# Reworking a minibinder for a Shewanella cobalamin enzyme

The target, a bifunctional adenosylcobalamin biosynthesis protein from Shewanella: MISLFIGGARSGKSGLAEAFITAQAQGEPIIYVATAEAAPSMQQRIALHQQRRPKEWAVIEEPYALVDVLLDNSDVNQWIIIDCLTLWLTNHLIAASDLKQQIARLIYGLQRTNANIVLVSTETGLGLIPDDEMSQQFVIASGELHQAVATCADNVIFCQANLANVLKGRDYFELTSNAAQAQLTLEALC

The starting binder, 64 residues long: MTNFEKFKEFLKTNPKARERWDEFRRYYGAKSDASDEELLRLFFFHMKNGVFDDADDIDLSFLN

The two are predicted to dock like this:
């Protein structure tokens, strides 16, 4: 099962995605994939995410090769949360990777893995178009990434004000069965 | 003054925002041929869109 969570600043997207994977996995193994590169502020952020749950999730730090994570952990009982696609795309943009090729490789991995995947991404296309080339290239590639993932996803959730608006798939409340878990994530960092 | 120019002045006076920019520049500057200004524009874009959600202590209300 593939589920995509998209939201803007302070939307609750990470907390809603974490509540979703916790409710869906039902004690099955969860891998948290950190796409942030190891800066001091990013390590603190990763540690805060780990402290919010009753038991520790396995953590993989993978800024670039998400397809390898998807294929190396391809068990039907495996759950994988990728936080986030935005920084993954930023890493490739800054490394001057072929973004269309990297998106295509990720989609290939999503279509071939037997694992259950939760993806978190930031909505960056609803505001003013930036006037610099690099930010414009990011907005275009991010929009293409979201469309490509949404095509192969079973569920697409737009997060706003810590509320889940289902754009594709089943009702978020039916899938989580515990609205109280969503309230506990109100104080969570993205 | 543009919002980007206001953001550059903001970095001179806000230690948390400047620390975040210094980390971004140090880390990504070695991985790109992009200028510091190009990287700063991308950083500003990500800050505005909440890509770094642990930046909720950074007030961007000076933007129009």
């Amino acid at each position: 099962m593939i589920s995509l969570f998209i939201g803007g600043a302070r939307s609750g997207k990470s907390g809603l995605a974490e509540a979703f994977i916790t409710a869906q996995a039902q004690g099955e193994p969860i891998i948290y994939v950190a796409t942030a590169e190891a800066a001091p502020s990013m390590q603190q952020r990763i540690a805060l995410h780990q402290q919010r749950r009753p038991k520790e999730w396995a953590v993989i730090e993978e800024p670039y090769a998400l397809v390898d994570v998807l294929l190396d952990n391809s068990d039907v009982n495996q759950w994988i949360i990728i936080d986030c696609l935005t920084l993954w795309l930023t890493n490739h943009l800054i490394a001057a990777s072929d973004l269309k090729q990297q998106i295509a490789r990720l989609i290939y991995g999503l279509q071939r893995t037997n694992a259950n995947i939760v993806l978190v991404s930031t909505e960056t296309g609803l505001g003013l178009i930036p006037d610099d080339e690099m930010s414009q290239q990011f907005v275009i590639a991010s929009g293409e990434l979201h469309q490509a993932v949404a095509t192969c996803a079973d569920n697409v959730i737009f997060c706003q004000a810590n509320l889940a608006n289902v754009l594709k798939g089943r009702d978020y409340f039916e899938l989580t069965s515990n609205a109280a878990q969503a309230q506990l994530t109100l104080e969570a960092l993205c | 003054m543009t919002n980007f120019e206001k953001f550059k002045e903001f970095l001179k006076t806000n230690p948390k925002a400047r620390e975040r920019w210094d980390e971004f520049r140090r880390y990504y500057g070695a991985k790109s041929d992009a200028s510091d200004e190009e990287l700063l524009r991308l950083f500003f874009f990500h800050m505005k869109n909440g890509v770094f959600d642990d930046a909720d202590d950074i007030d961007l209300s000076f933007l129009n």

The binder's second helix lies along target Glu37, Ser41, Asn91 and Ile94. Its third helix covers a largely hydrophobic patch including target Leu93, Pro130, Met134 and Phe138, and the following loop reaches target Arg10 and Arg45.

Every structure and binding outcome here is computed, not measured. Each design changes the best binder so far, the incumbent, and is compared with it.

## Tyr28Ala and Lys31Arg

Are Tyr28Ala and Lys31Arg together a gain, a loss or a wash?

Result: A predicted gain, giving a new incumbent. In helix 2, Ala28 still touches target Ile94 but gives up tyrosine's hydrogen bond to target Asn91. Binder Tyr27 takes over that bond and trades its bond to target Glu37 for one to target Tyr64. Where Lys31 only grazed the surface, Arg31 forms a salt bridge with target Glu37. Either change could be responsible.

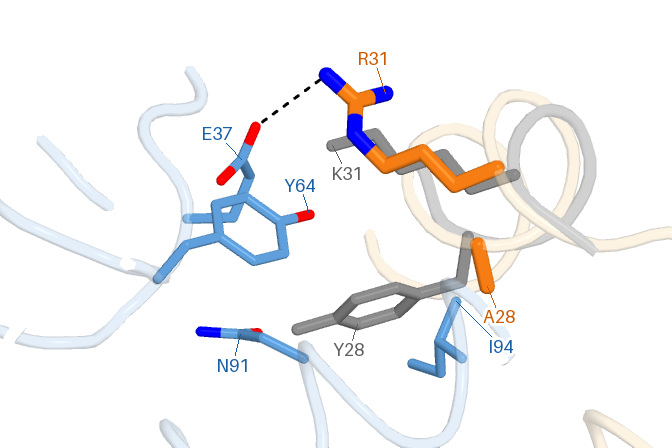
Tyr28Ala and Lys31Arg near target Glu37, Tyr64, Asn91 and Ile94, with old side chains gray, new ones orange and target residues blue. Dashes in these pictures mark polar contacts in a single prediction; the text follows the consensus of the predictions, so the two can differ.

## Tyr27Phe

Could Tyr27Phe strengthen binding?

Result: No, predicted binding stays level, and Tyr27 remains. Removing the hydroxyl from this helix 2 residue erases hydrogen bonds to target Tyr64 and Asn91, but the ring still rests against target Glu37 and Ile94, and now Asn91. The hydroxyl appears dispensable.

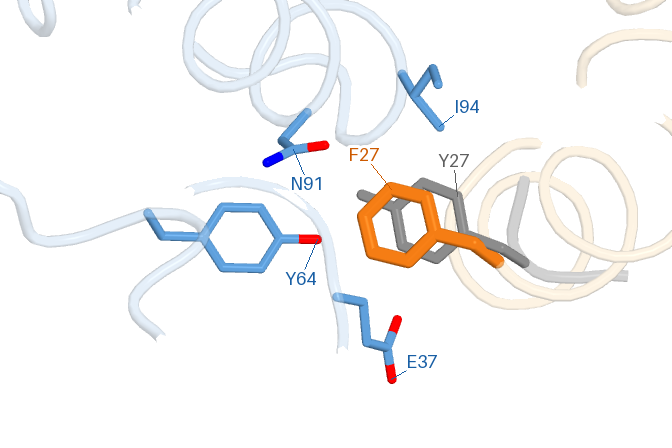
Tyr27Phe beside target Glu37, Tyr64, Asn91 and Ile94.

## Glu38Tyr

Would Glu38Tyr make the binder better?

Result: Probably not; it is predicted to be far worse and is discarded. Glu38, in helix 3, only skims target Asp132 and Met134. Tyrosine presses against that methionine, while binder Leu42 loses touch with target Leu93. A bulky ring here may disturb how the helix sits.

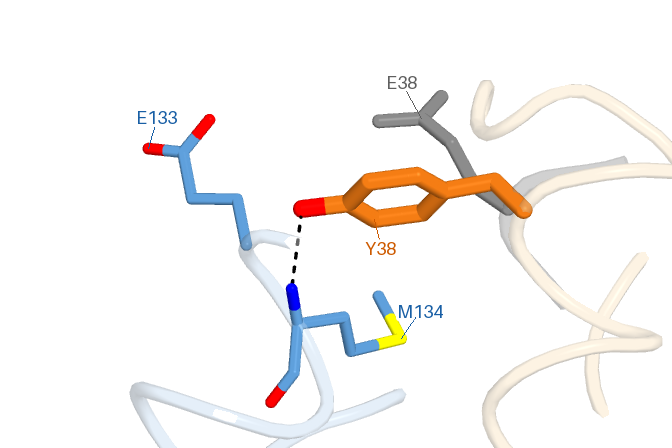
Glu38Tyr beside target Glu133 and Met134.

## Glu23Ile

Should we worry that Glu23Ile might wreck binding?

Result: No, it seems to leave predicted binding alone, and the incumbent stays. In helix 2, Glu23's hydrogen bonds to target Ser41 give way to isoleucine packing against target Glu37 and Ala39. Binder Tyr27 loses its bonds to target Tyr64 and Asn91, and binder Arg26 replaces Arg31 as target Glu37's salt-bridge partner. This polar network seems able to rearrange at little cost.

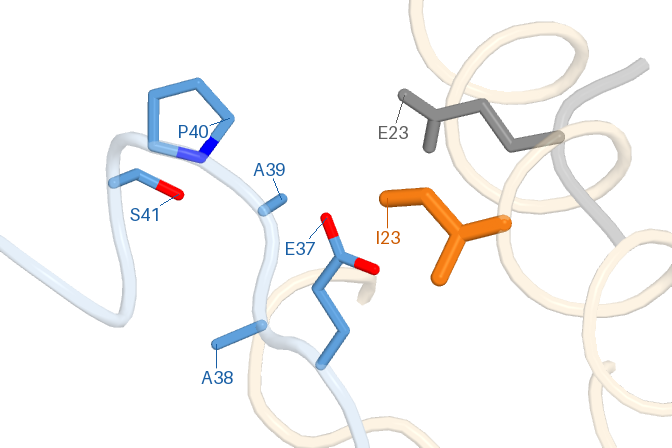
Glu23Ile along target Glu37 through Ser41.

## Val51Met

Should Val51Met be considered a downgrade?

Result: Yes, a predicted downgrade, so Val51 stays. This loop valine nestles against target Thr86, Leu87 and Thr122. Methionine keeps the threonines and gains a backbone hydrogen bond to target Arg45, but both it and binder Phe52 lose target Leu87. A short, branched side chain probably fits better.

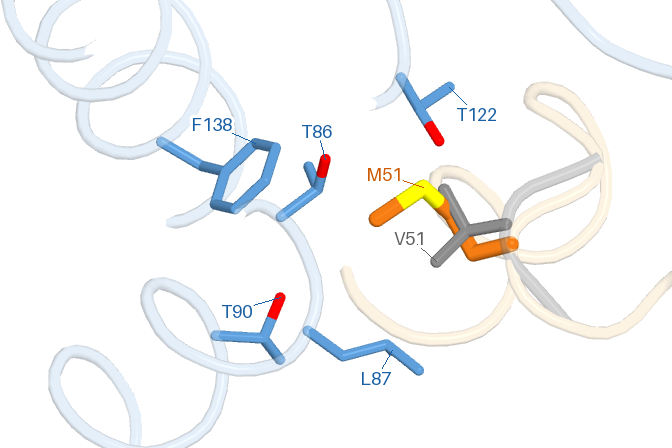
Val51Met among target Thr86, Leu87, Thr90, Thr122 and Phe138.

## Asp56Gln

Is Asp56Gln tolerated without loss of affinity?

Result: Yes, predicted affinity even improves, and this becomes the incumbent. In the previous incumbent, the loop residue Asp56 forms a salt bridge with target Arg45. Neutral Gln56 instead makes a backbone hydrogen bond to target Arg10. Shedding a charge may let this acidic loop settle differently, though the contacts alone don't explain the gain.

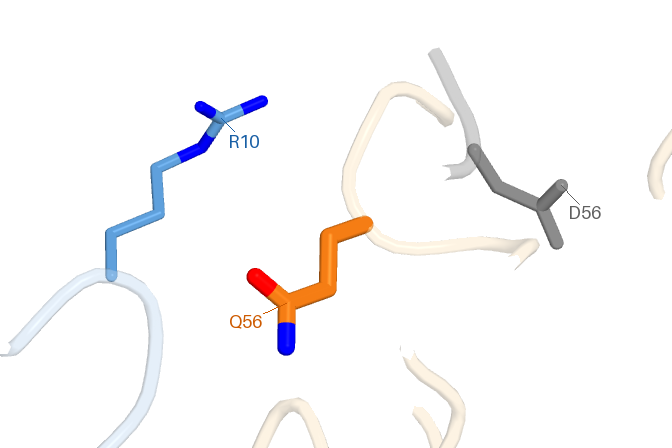
Asp56Gln near target Arg10, with the old binder superimposed on the new pose.

## Gly50Ala

Is Gly50Ala a gain, a loss or a wash?

Result: A predicted loss, so Gly50 stays. The added methyl turns a glancing approach to target Ala9 into packing, and binder Asp54 gains a salt bridge with target Arg45. However, binder Arg20 also moves near that arginine. Repulsion may contribute, or the turn after helix 3 may need glycine's backbone freedom.

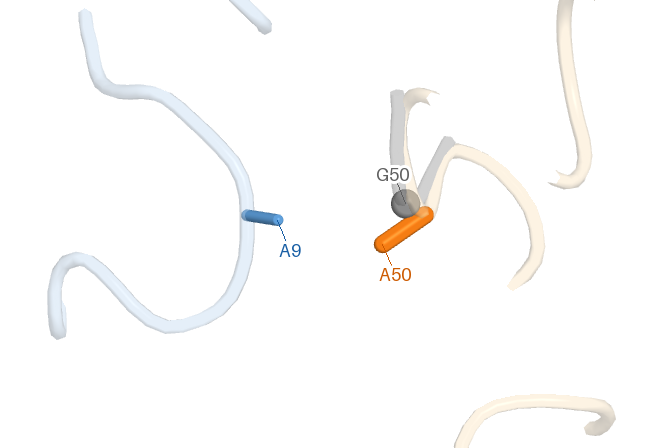
Gly50Ala beside target Ala9.

## Leu42Phe

Could Leu42Phe boost binding?

Result: No, binding is expected to stay level, and Leu42 remains. From helix 3, leucine touches target Leu93 and Met134. Phenylalanine keeps both and also reaches target Thr90, Ile94, Ser135 and Phe138. There is apparently room for a ring, but the wider contact brings no clear benefit.

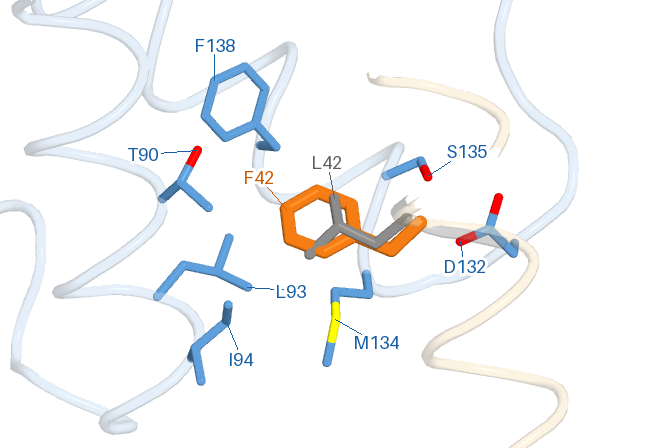
Leu42Phe among target Thr90, Leu93, Ile94, Met134, Ser135 and Phe138.

## Phe45Leu and Asp53Asn

Would Phe45Leu with Asp53Asn make the binder better?

Result: Probably not; the pair is predicted to be worse and is dropped. Phe45, in helix 3, lies against target Thr124, Pro130, Ser135, Phe138 and Val139, of which leucine retains only the proline. In the loop, Asn53 removes a negative charge near target Asp83 and touches target His49. Lost packing is the likelier cause, but this design cannot separate the changes.

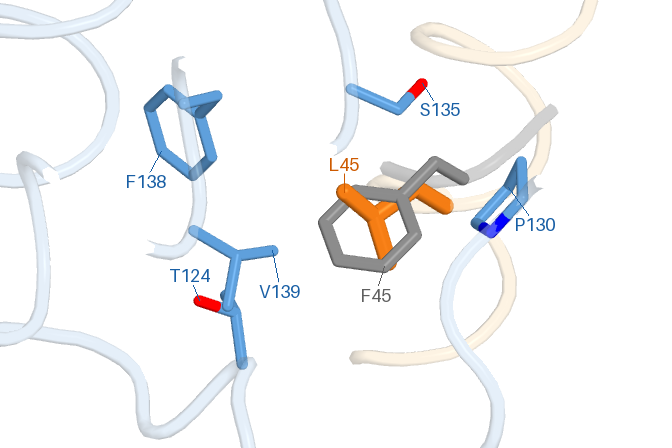
Phe45Leu among target Thr124, Pro130, Ser135, Phe138 and Val139.

## Arg20Lys

Is there reason to fear that Arg20Lys harms binding?

Result: No, the prediction is about the same, and the incumbent stands. Arg20, in helix 2, has no consistent target partner, and lysine merely brushes target Ser41. Binder Glu23 loses its hydrogen bond to that serine, again suggesting the bond is optional.

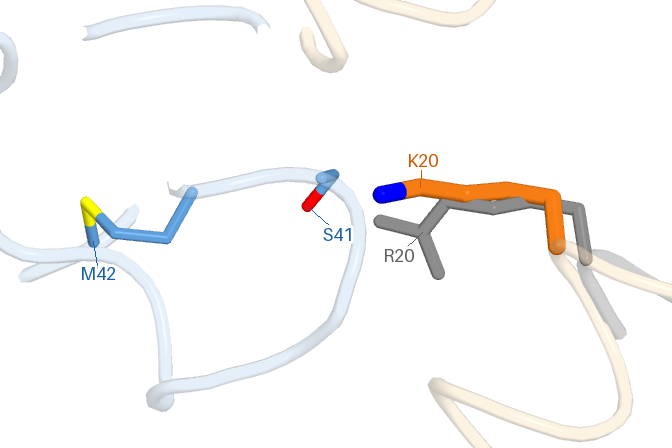
Arg20Lys near target Ser41 and Met42.

## Glu23Tyr and Glu38Met

Do Glu23Tyr and Glu38Met amount to a downgrade?

Result: Yes, predicted binding falls, and neither is kept. Tyr23 trades the hydrogen bond to target Ser41 for packing on target Ala39 and Pro40, while Met38, like glutamate, hardly reaches target Met134. Binder Tyr27 loses target Asn91 and Ile94, and binder Arg31 loses its salt bridge. Glu23Ile survived similar polar losses, so the lost packing may matter more, though neither change can be singled out.

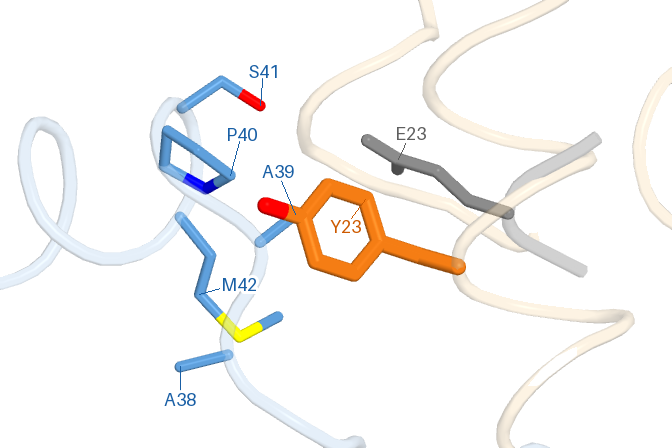
Glu23Tyr along target Ala38 through Met42.

## Asp53Glu

Can the binder take Asp53Glu without losing affinity?

Result: Yes, computed affinity rises, making this the incumbent. Asp53 sits in the loop near the like charge of target Asp83. Glutamate remains near it, but also hydrogen-bonds to target Ser14 and lies against target Arg45, forming a salt bridge. The extra methylene probably brings the carboxylate within reach of these partners.

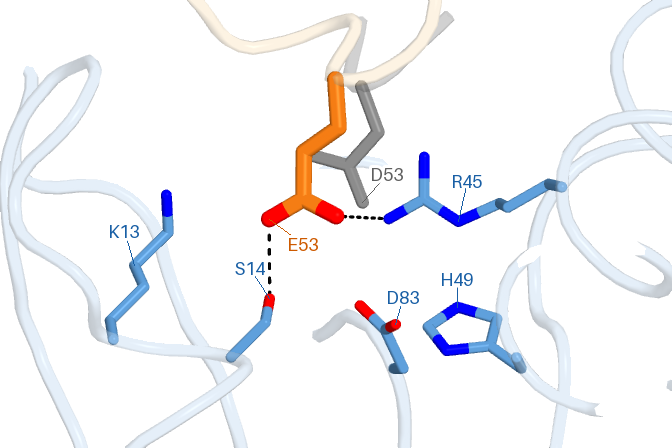
Asp53Glu among target Lys13, Ser14, Arg45, His49 and Asp83.

## Glu23Lys and Glu38Asp

Gain, loss or wash for Glu23Lys with Glu38Asp?

Result: A predicted loss, leaving the incumbent in place. Lys23 abandons target Ala39 and Ser41 for a salt bridge with target Glu37, and Asp38 sits closer against target Met134. Binder Arg20 also pairs with target Glu37, while binder Arg31 lets go and binder Tyr27 loses its hydrogen bonds. New salt bridges don't guarantee improvement, and which change hurts is unresolved.

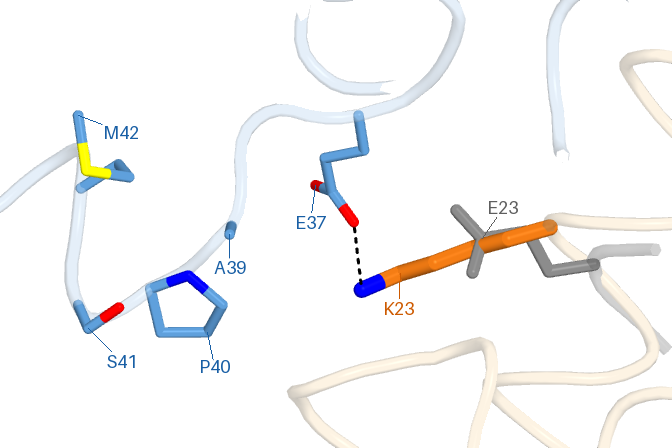
Glu23Lys near target Glu37, Ala39, Pro40, Ser41 and Met42.

## Ala34Pro and Asp54Glu

Could Ala34Pro with Asp54Glu tighten binding?

Result: No, predicted binding drops sharply, and both are discarded. These loop residues start with only faint contacts. Pro34 now leans on target Met134, and Glu54 forms a salt bridge with target Arg45. Meanwhile, binder Ser32 loses its hydrogen bond to target Ile94's backbone, and binder Arg31 its salt bridge. Proline may distort the loop before helix 3, or Glu54 may compete with binder Glu53; neither is tested alone.

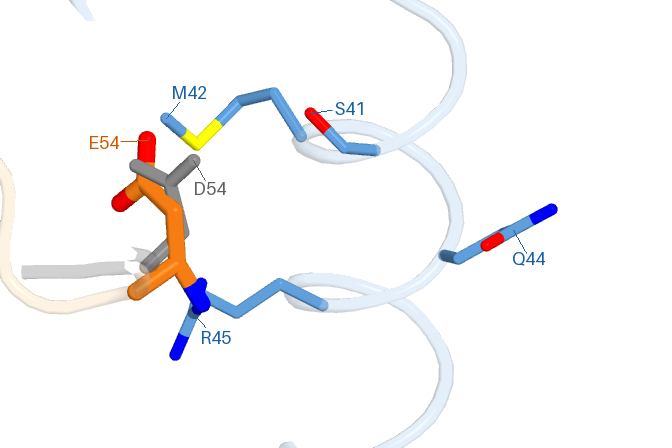
Asp54Glu near target Ser41, Met42, Gln44 and Arg45.

## Phe45Leu

Would Phe45Leu by itself improve the binder?

Result: Probably not; the prediction is far worse, so Phe45 stays. Leucine again holds only target Pro130, losing target Thr124, Ser135, Phe138 and Val139. Binder Leu42 picks up target Phe138, evidently without making up the difference. With the change isolated, the broad aromatic ring looks central to filling this patch.

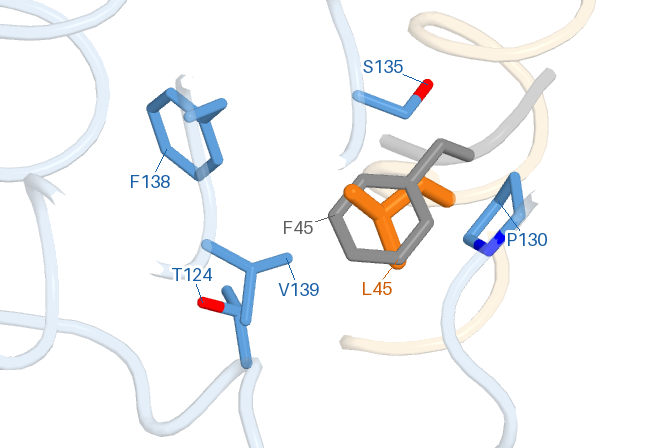
Phe45Leu among target Thr124, Pro130, Ser135, Phe138 and Val139.

## Glu38Gln

Should we worry about Glu38Gln?

Result: No, predicted binding hardly moves, and the incumbent is retained. Both side chains just graze target Met134, while binder Arg20 replaces Arg31 opposite target Glu37. Position 38 apparently needs no charge, suggesting that tyrosine's penalty comes from its size or shape.

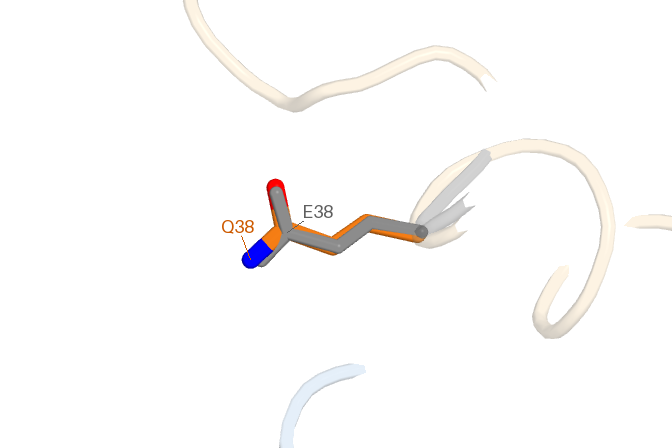
Glu38Gln, with no target residue close enough to draw.

## What this target wants

The best design carries Tyr28Ala, Lys31Arg, Asp56Gln and Asp53Glu. It is predicted to bind far better than the start, with a confidently modelled interface.

Its sequence: MTNFEKFKEFLKTNPKARERWDEFRRYAGARSDASDEELLRLFFFHMKNGVFEDAQDIDLSFLN

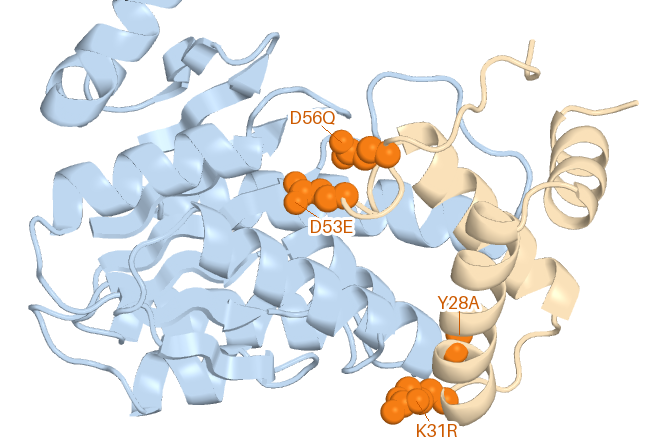
The final complex, with the target pale blue, the binder pale orange and side chains that differ from the start as orange spheres.

The predictions favor a hydrophobic core built on binder Phe45, against target Pro130, Phe138 and Val139, with compact Val51 against target Leu87. Binder position 42 accepts leucine or phenylalanine. Binder His46, which hydrogen-bonds to target Thr90, is untested.

In the binder's helix 2, they favor Ala28 and Arg31 as a pair, facing target Ile94 and Glu37, and accept either tyrosine or phenylalanine at 27. Individual polar contacts here look replaceable. In the loop after helix 3, they favor glycine at 50, glutamate at 53 to reach target Ser14 and Arg45, and glutamine over aspartate at 56.

They argue against shrinking binder Phe45 to leucine, lengthening Val51 to methionine, placing tyrosine at 38, or combining Pro34 with Glu54. Added contacts alone are a poor guide, since several designs gain them and still lose predicted affinity.